Redesigning a minibinder against an MqsR family toxin

The starting design is a 66-residue minibinder that lays its first strand alongside a strand of its target, a type II toxin-antitoxin system MqsR family toxin from Bacillales. All structures and changes in binding described here are computational predictions, not experimental observations.

Target sequence: MMSEDHFVRDRIASFAEVEMLINTARDILHSENYYLEIQRNRRGEDPLDAFSTKNTLLALGFDVDDIAAEIRSLRLSDYVKTTVDLKRPDSPEFWVFEKTIQNRSVYIKFKIRHVKNKKIFCMSFHFPKWPITKKPYA

Starting design: MLPFDLRDLSLADLLRFVRANADGDDDDEVIIIVAVRRSDGTIVTYYIQLVGGRVVSLRVRRRRRR

Here is the predicted structure of the unmutated complex.
């Protein structure tokens, strides 16, 4: 049976790497020719879990276009960390940010993938269960 | 392998493409947005809901760029 827990490795990407990533995501989403996938709900989540993406979007009154707008407007000071999935070493890294939206902390996790065009996969857009206390370029 | 240009894909080909390239797991709900700027300046946005890799809803919006 495959466990949901797998090896990940967090790193702090350089200022230049994060700046390039933010500019790339902005350019993708500003082009009006873009492809965005959002994981809104996960198997086995408590339907009342306030820290799920589905319930965070409901609480903010957000649709998926609002997620695109928030990713498009990320700043370097929002950066938290970069996550490597060691079980999928060929996959692009996930980039983690935190923004204050409607006076609430929101954890944002996405990757950029190349499928003939550039695609953004947003895995997480939710209120964090634990406070995010460290942002290296804040 | 067909050339990739989102502007010229039929709806059927677009749905086939997004299903083949979905990152979500089988039991997950995923929403896919594909925005396409057509040559006439119209922007067409597809909102595709996948559950278990299956298309469960599709919405299309069209607007003219100012």
């Amino acid at each position: 049976m495959m466990s949901e827990d797998h090896f990940v490795r967090d790193r702090i990407a350089s200022f230049a790497e994060v700046e390039m990533l933010i500019n790339t995501a902005r350019d993708i989403l500003h082009s009006e020719n873009y492809y965005l996938e959002i994981q809104r709900n996960r198997r086995g989540e408590d339907p009342l879990d306030a820290f799920s993406t589905k319930n965070t979007l409901l609480a903010l009154g957000f649709d998926v276009d609002d997620i695109a707008a928030e990713i498009r407007s990320l700043r370097l000071s929002d950066y938290v960390k970069t996550t490597v999935d060691l079980k999928r070493p060929d996959s692009p890294e996930f980039w983690v940010f935190e923004k204050t939206i409607q006076n609430r902390s929101v954890y944002i996790k996405f990757k950029i993938r190349h499928v003939k065009n550039k695609k953004i996969f947003c895995m997480s857009f939710h209120f964090p269960k634990w406070p995010i206390t460290k942002k290296p370029y804040a | 392998m067909l050339p990739f240009d989102l502007r010229d894909l039929s709806l059927a080909d677009l749905l086939r493409f997004v299903r083949a390239n979905a990152d979500g797991d089988d039991d997950d709900e995923v929403i896919i947005i594909v925005a396409v700027r057509r040559s006439d300046g119209t922007i067409v946005t597809y909102y595709i809901q996948l559950v278990g890799g299956r298309v469960v809803s599709l919405r299309v919006r069209r607007r003219r760029r100012r």

Binder residues 29, 31, 33, 35 and 37 form a ladder of backbone hydrogen bonds with the target stretch from Glu32 to Asn41. The binder's Phe17, Val18, Ile32 and Val34 gather around target Tyr35, while its Asp23 forms salt bridges with a basic patch made of target Lys111, Arg113 and Lys119. Each round makes replacements in the best design so far and is judged against it.

1. Problem: What does Ala35→Gln do in the binder's first strand? Solution: The modelled interaction gets stronger, and Gln35 is carried forward. Both residues pair with the backbone of target Tyr34 and rest against that residue, so the contacts do not explain the gain.

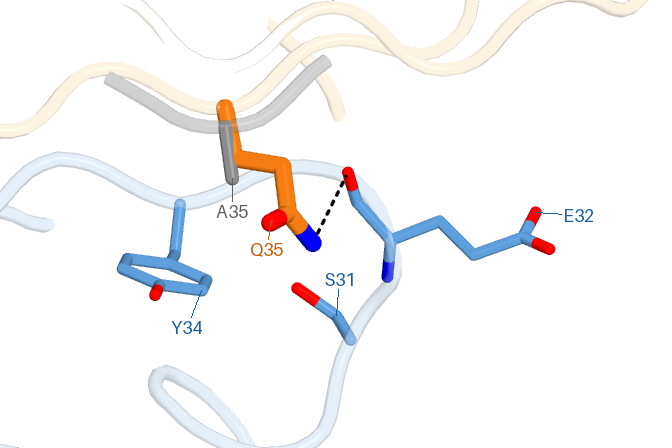
Ala35→Gln, with the old side chain in gray, the new one in orange, and target Ser31, Glu32 and Tyr34 in blue. Each close-up shows one of several predicted models, with close polar atoms joined by dashes; a bond that most other predictions lack is treated as absent in the text.

2. Problem: How does Ile32→Val, in the same strand, fare? Solution: It ranks about the same, and Ile32 stays. Valine still lies against target Tyr35 and Glu37, which suggests that isoleucine's extra carbon adds little.

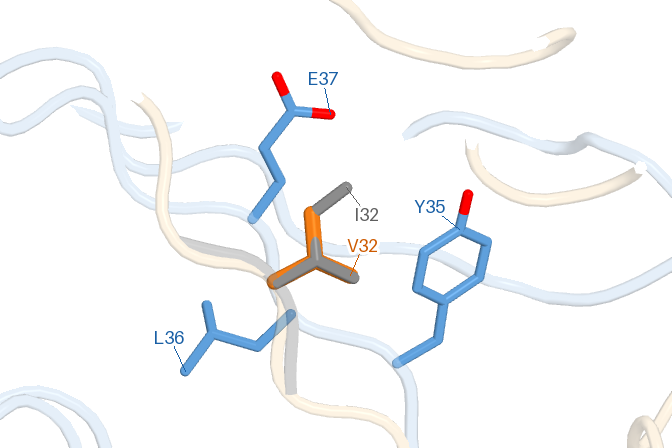
Ile32→Val beside target Tyr35, Leu36 and Glu37.

3. Problem: What follows from Gln49→Arg in the second strand? Solution: The modelled interaction is essentially unchanged, so Gln49 remains. Neither side chain keeps a steady contact with the target, and the added charge apparently finds no partner.

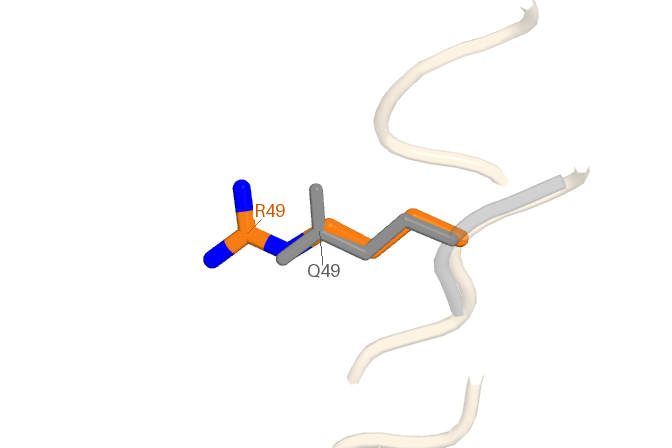
Gln49→Arg, with no target residue near enough to be drawn.

4. Problem: Back in the first strand, what about Gln35→Tyr? Solution: The design ranks worse and is set aside. Tyrosine keeps the contacts with target Tyr34 and also leans on target Glu32, while binder Ile43 loses its contact with Glu32. The ring may crowd this end of the interface.

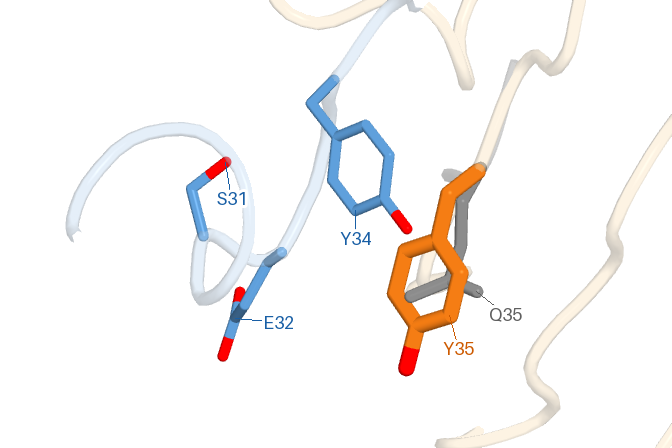
Gln35→Tyr near target Ser31, Glu32 and Tyr34.

5. Problem: One position along, what is the effect of Val36→Ile? Solution: By the model, binding is about as likely as before, and Val36 stays. Either residue only grazes target Glu32 and Asn33. Elsewhere, binder Asp27 loses its salt bridge to target Arg43 at no evident cost.

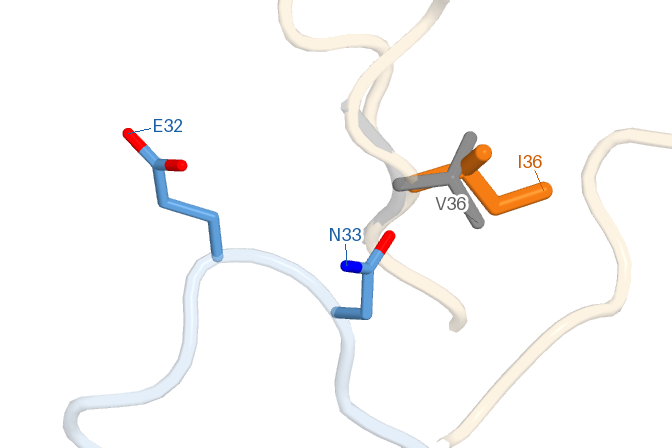
Val36→Ile next to target Glu32 and Asn33.

6. Problem: What happens with Glu29→Pro, near the start of the first strand? Solution: The modelled interaction weakens, and the replacement is dropped. Glutamate pairs with the backbone of target Arg40 and Asn41 and forms a salt bridge to Arg40, whereas proline merely touches Asn41. Proline has no amide hydrogen to donate, so broken strand pairing is a likely cause. A new salt bridge from binder Asp25 to target Arg88 does not make up the loss.

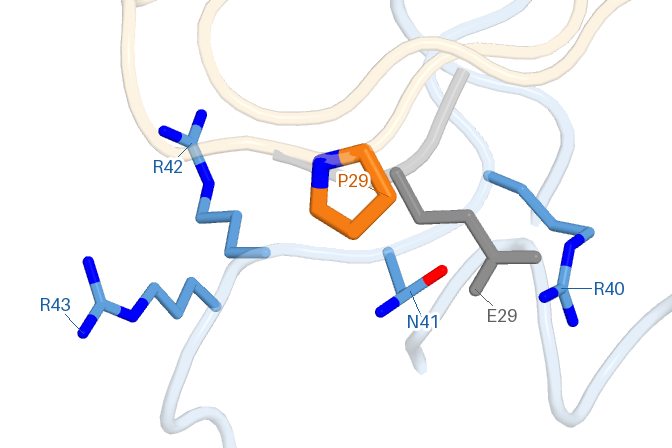
Glu29→Pro alongside target Arg40, Asn41, Arg42 and Arg43.

7. Problem: How does the second strand respond to Ile43→Phe? Solution: The ranking holds roughly level, and Ile43 remains. Both side chains sit against target Glu32, so the ring seems to offer nothing extra.

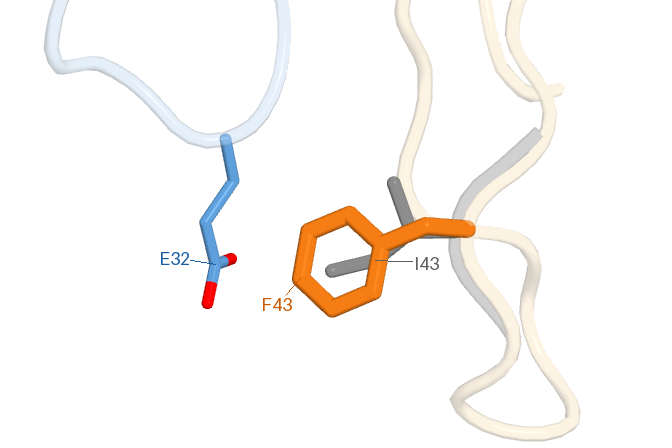
Ile43→Phe beside target Glu32.

8. Problem: What comes of pairing Ile32→Val with Ile33→Val in the first strand? Solution: The design ranks much as before, and neither replacement is kept. Val32 preserves the contacts with target Tyr35 and Glu37. Val33 no longer nestles against target Leu36, but keeps the backbone bond to it and still meets target Tyr34 and Val64. A slightly smaller hydrophobic side chain appears sufficient at both positions.

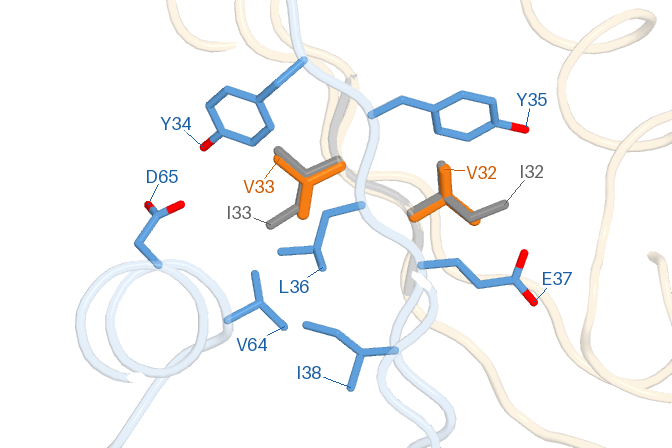
Ile32→Val and Ile33→Val with target Tyr34 through Ile38, Val64 and Asp65.

9. Problem: What about Pro3→Gln in the opening loop, with Ile32→Gly in the first strand? Solution: This design is less likely to bind, by the model, and is discarded. Position 3 has no lasting target contact either way. Glycine gives up isoleucine's fit against target Tyr35 and Glu37, only brushing Leu36 and Glu37, and binder Val30 loses contact with target Ile38 and Gln39. Lost surface and a more flexible strand are plausible causes, though the glycine is not tested alone.

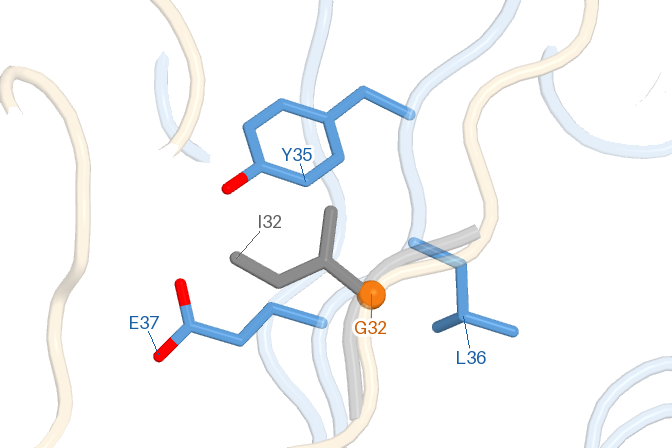
Ile32→Gly near target Tyr35, Leu36 and Glu37.

10. Problem: How do Asn21→Gln in the helix and Tyr47→Met in the second strand fare together? Solution: They rank worse, and both are dropped. Gln21 keeps the backbone-mediated hydrogen bonds with target Arg113 and Lys119, adds a hydrogen bond to Arg113, and trades contact with target Val115 for Tyr35. Met47 still reaches target Val64 but loses tyrosine's contact and hydrogen bond with target Asp65. Either replacement could be responsible.

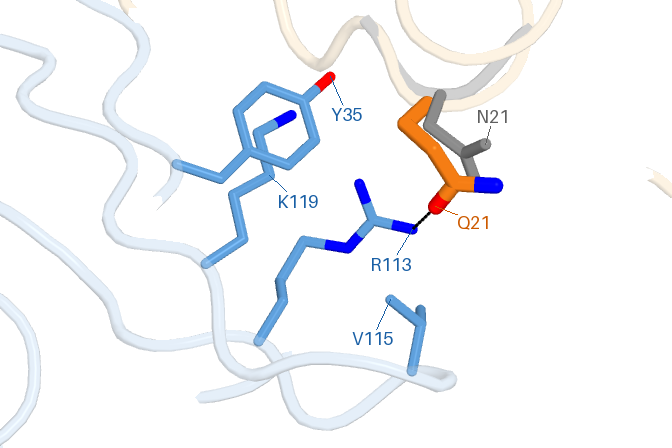
Asn21→Gln among target Tyr35, Arg113, Val115 and Lys119.

11. Problem: What does Ile31→Lys do in the first strand? Solution: The modelled interaction gets weaker, so Ile31 stays. Lysine retains the backbone bond to target Ile38 and the contacts with target Arg40 and Val64, but brings a positive charge close to Arg40. Repulsion is the probable cost.

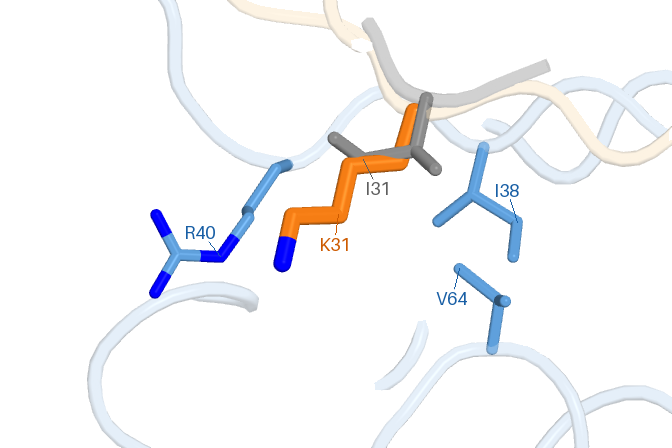
Ile31→Lys with target Ile38, Arg40 and Val64.

12. Problem: And Ile43→Pro, in the second strand? Solution: Binding becomes less likely by the model, and the replacement is not kept. Isoleucine's contact with target Glu32 disappears. Since phenylalanine keeps that contact and is tolerated, the trouble may be proline's short reach, its poor fit in a strand, or both.

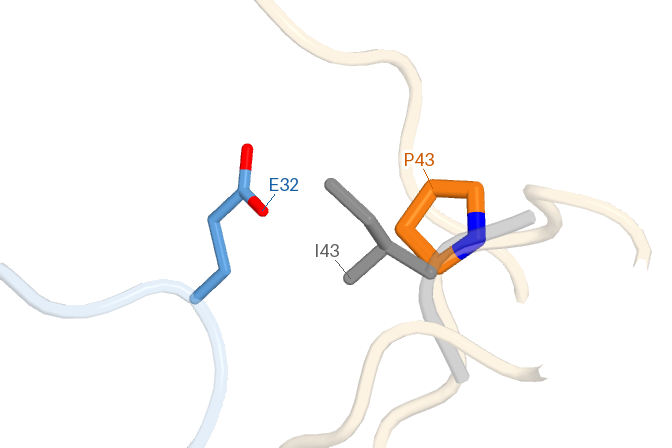
Ile43→Pro and target Glu32.

13. Problem: What results from Asp23→Pro in the loop after the helix, plus Arg61→Asp in the third strand? Solution: The pair ranks worse and is set aside. Pro23 has no steady target contact, giving up the salt bridges to the basic patch, the backbone hydrogen bond with target Glu37 and the contact with target Phe121. The binder's helix also loses contacts with target Tyr35, Arg113 and Val115. Position 61 loses only a glancing touch on target Asp65, so the proline is the likelier cause, although this round cannot separate them.

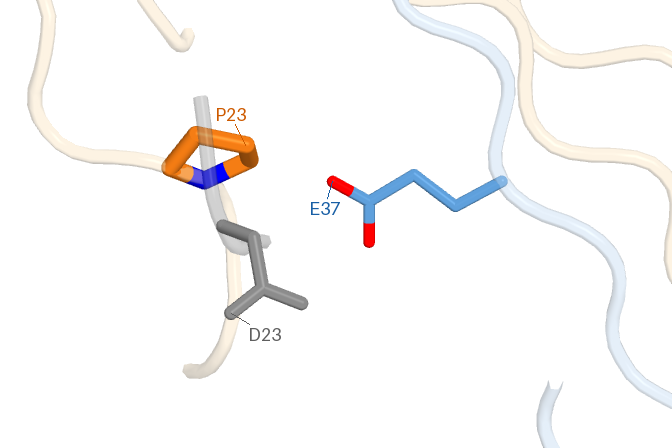
Asp23→Pro near target Glu37, with the old binder laid onto the new pose.

14. Problem: How does Ile33→Leu sit in the first strand? Solution: The modelled interaction hardly changes, and Ile33 remains. Like valine, leucine loses the close fit against target Leu36 while keeping the backbone bond to it and the contacts with target Tyr34 and Val64. The exact branching seems unimportant.

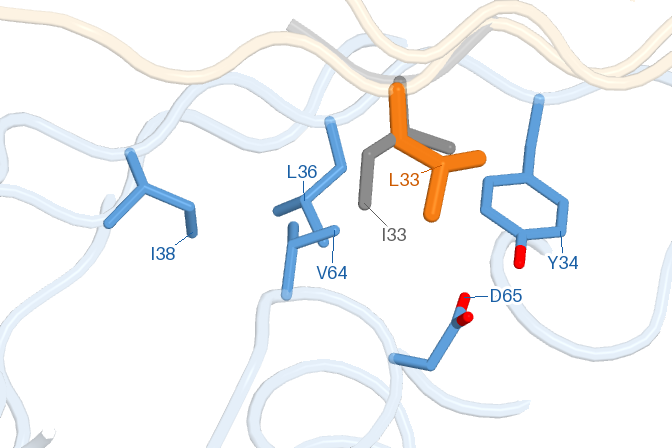
Ile33→Leu among target Tyr34, Leu36, Ile38, Val64 and Asp65.

15. Problem: What happens when Asn21→Asp in the helix joins Glu29→Ser in the first strand? Solution: The design is more likely to bind, by the model, and both replacements are carried forward. Asp21 forms salt bridges with target Arg113 and Lys119, where asparagine offers only backbone-mediated hydrogen bonds. It also leaves target Val115 to touch and hydrogen-bond with target Tyr35, while binder Asp23 lets go of Arg113. Ser29 loses the salt bridge to target Arg40 but, unlike proline, preserves the backbone pairing. The new charge at the basic patch plausibly drives the gain, though neither replacement is tested alone.

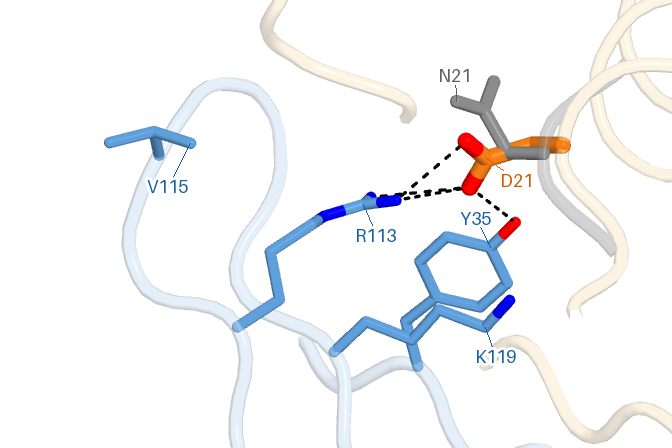
Asn21→Asp with target Tyr35, Arg113, Val115 and Lys119.

16. Problem: What is the effect of Asp21→Asn in the helix with Gln49→Arg in the second strand? Solution: The design ranks worse, and neither replacement stays. Asn21 returns to target Val115, losing the salt bridges and the hydrogen bond to target Tyr35, although binder Asp23 regains target Arg113. Arg49 makes little difference in round 3, which points to the loss of Asp21. Here, however, it lies near the like charge of target Arg40 and may share the blame.

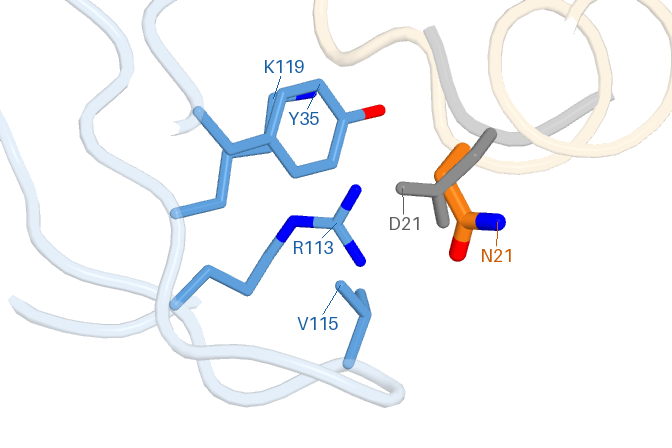
Asp21→Asn beside target Tyr35, Arg113, Val115 and Lys119.

17. Problem: What do Asp28→Leu and Gln35→Trp do, toward opposite ends of the first strand? Solution: The modelled interaction gets far weaker, and both are dropped. Position 28 shifts from target Gln39 to Asn41, and binder Ser29 loses its backbone bond to Asn41. Trp35 leans on target Glu32 but loses glutamine's hydrogen bond to that residue's backbone and its pairing with target Tyr34. As with tyrosine at position 35, binder Ile43 parts from Glu32. The strand pairing seems to fray at both ends, and each replacement may contribute.

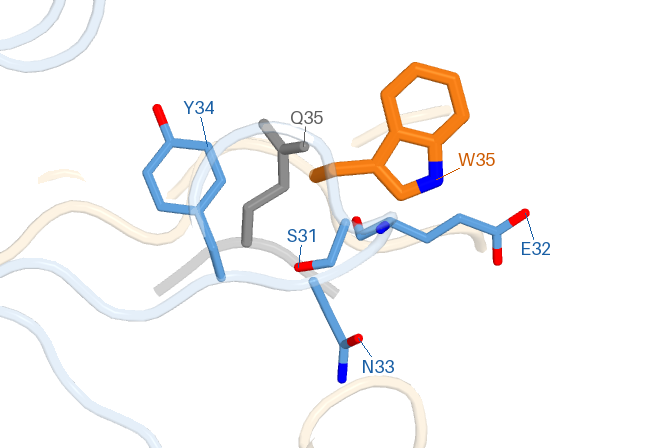
Gln35→Trp near target Ser31, Glu32, Asn33 and Tyr34.

18. Problem: How does Phe4→Met in the opening loop combine with Asp21→Gln in the helix? Solution: By the model, the result is less likely to bind, so the best design so far stands. Met4 exchanges a backbone hydrogen bond with target Asn117 for contact with target Lys116. Gln21 still hydrogen-bonds with target Arg113 and Lys119 but loses the salt bridges and the hydrogen bond to target Tyr35. This fits a preference for negative charge at position 21, although Met4 may matter too, as may the salt bridges that binder Asp27 and Arg61 lose to target Arg43 and Asp65.

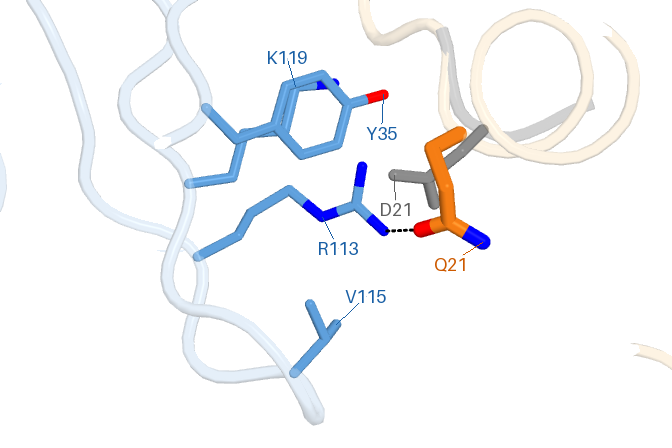
Asp21→Gln among target Tyr35, Arg113, Val115 and Lys119.

The best design overall comes from round 15 and carries Asn21→Asp, Glu29→Ser and Ala35→Gln. It ranks better than the start, and its interface is predicted with confidence.

Final design: MLPFDLRDLSLADLLRFVRADADGDDDDSVIIIVQVRRSDGTIVTYYIQLVGGRVVSLRVRRRRRR

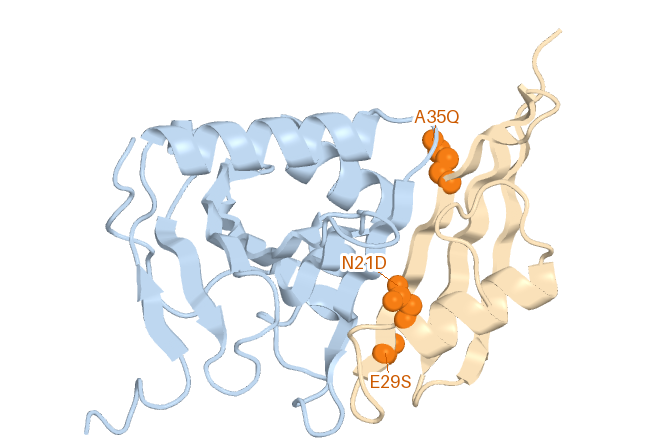
The whole final complex, with the target in pale blue, the binder in pale orange, and side chains that differ from the start as orange spheres.

What, then, does this target want? The predictions favor a binder strand with unbroken backbone pairing along target Glu32 to Asn41. Serine suffices at binder position 29, and glutamine does best of the residues tried at 35. Binder positions 31 to 33 suit aliphatic side chains, with some freedom of size at 32 and 33, while 43 accepts isoleucine or phenylalanine. The predictions also favor aspartates at binder positions 21 and 23, facing the target's basic patch, though that evidence comes from paired replacements.

They disfavor proline at binder positions 29 and 43, lysine at 31 beside target Arg40, and a bulky aromatic ring at 35. Proline at 23 and glycine at 32 are probably best avoided as well.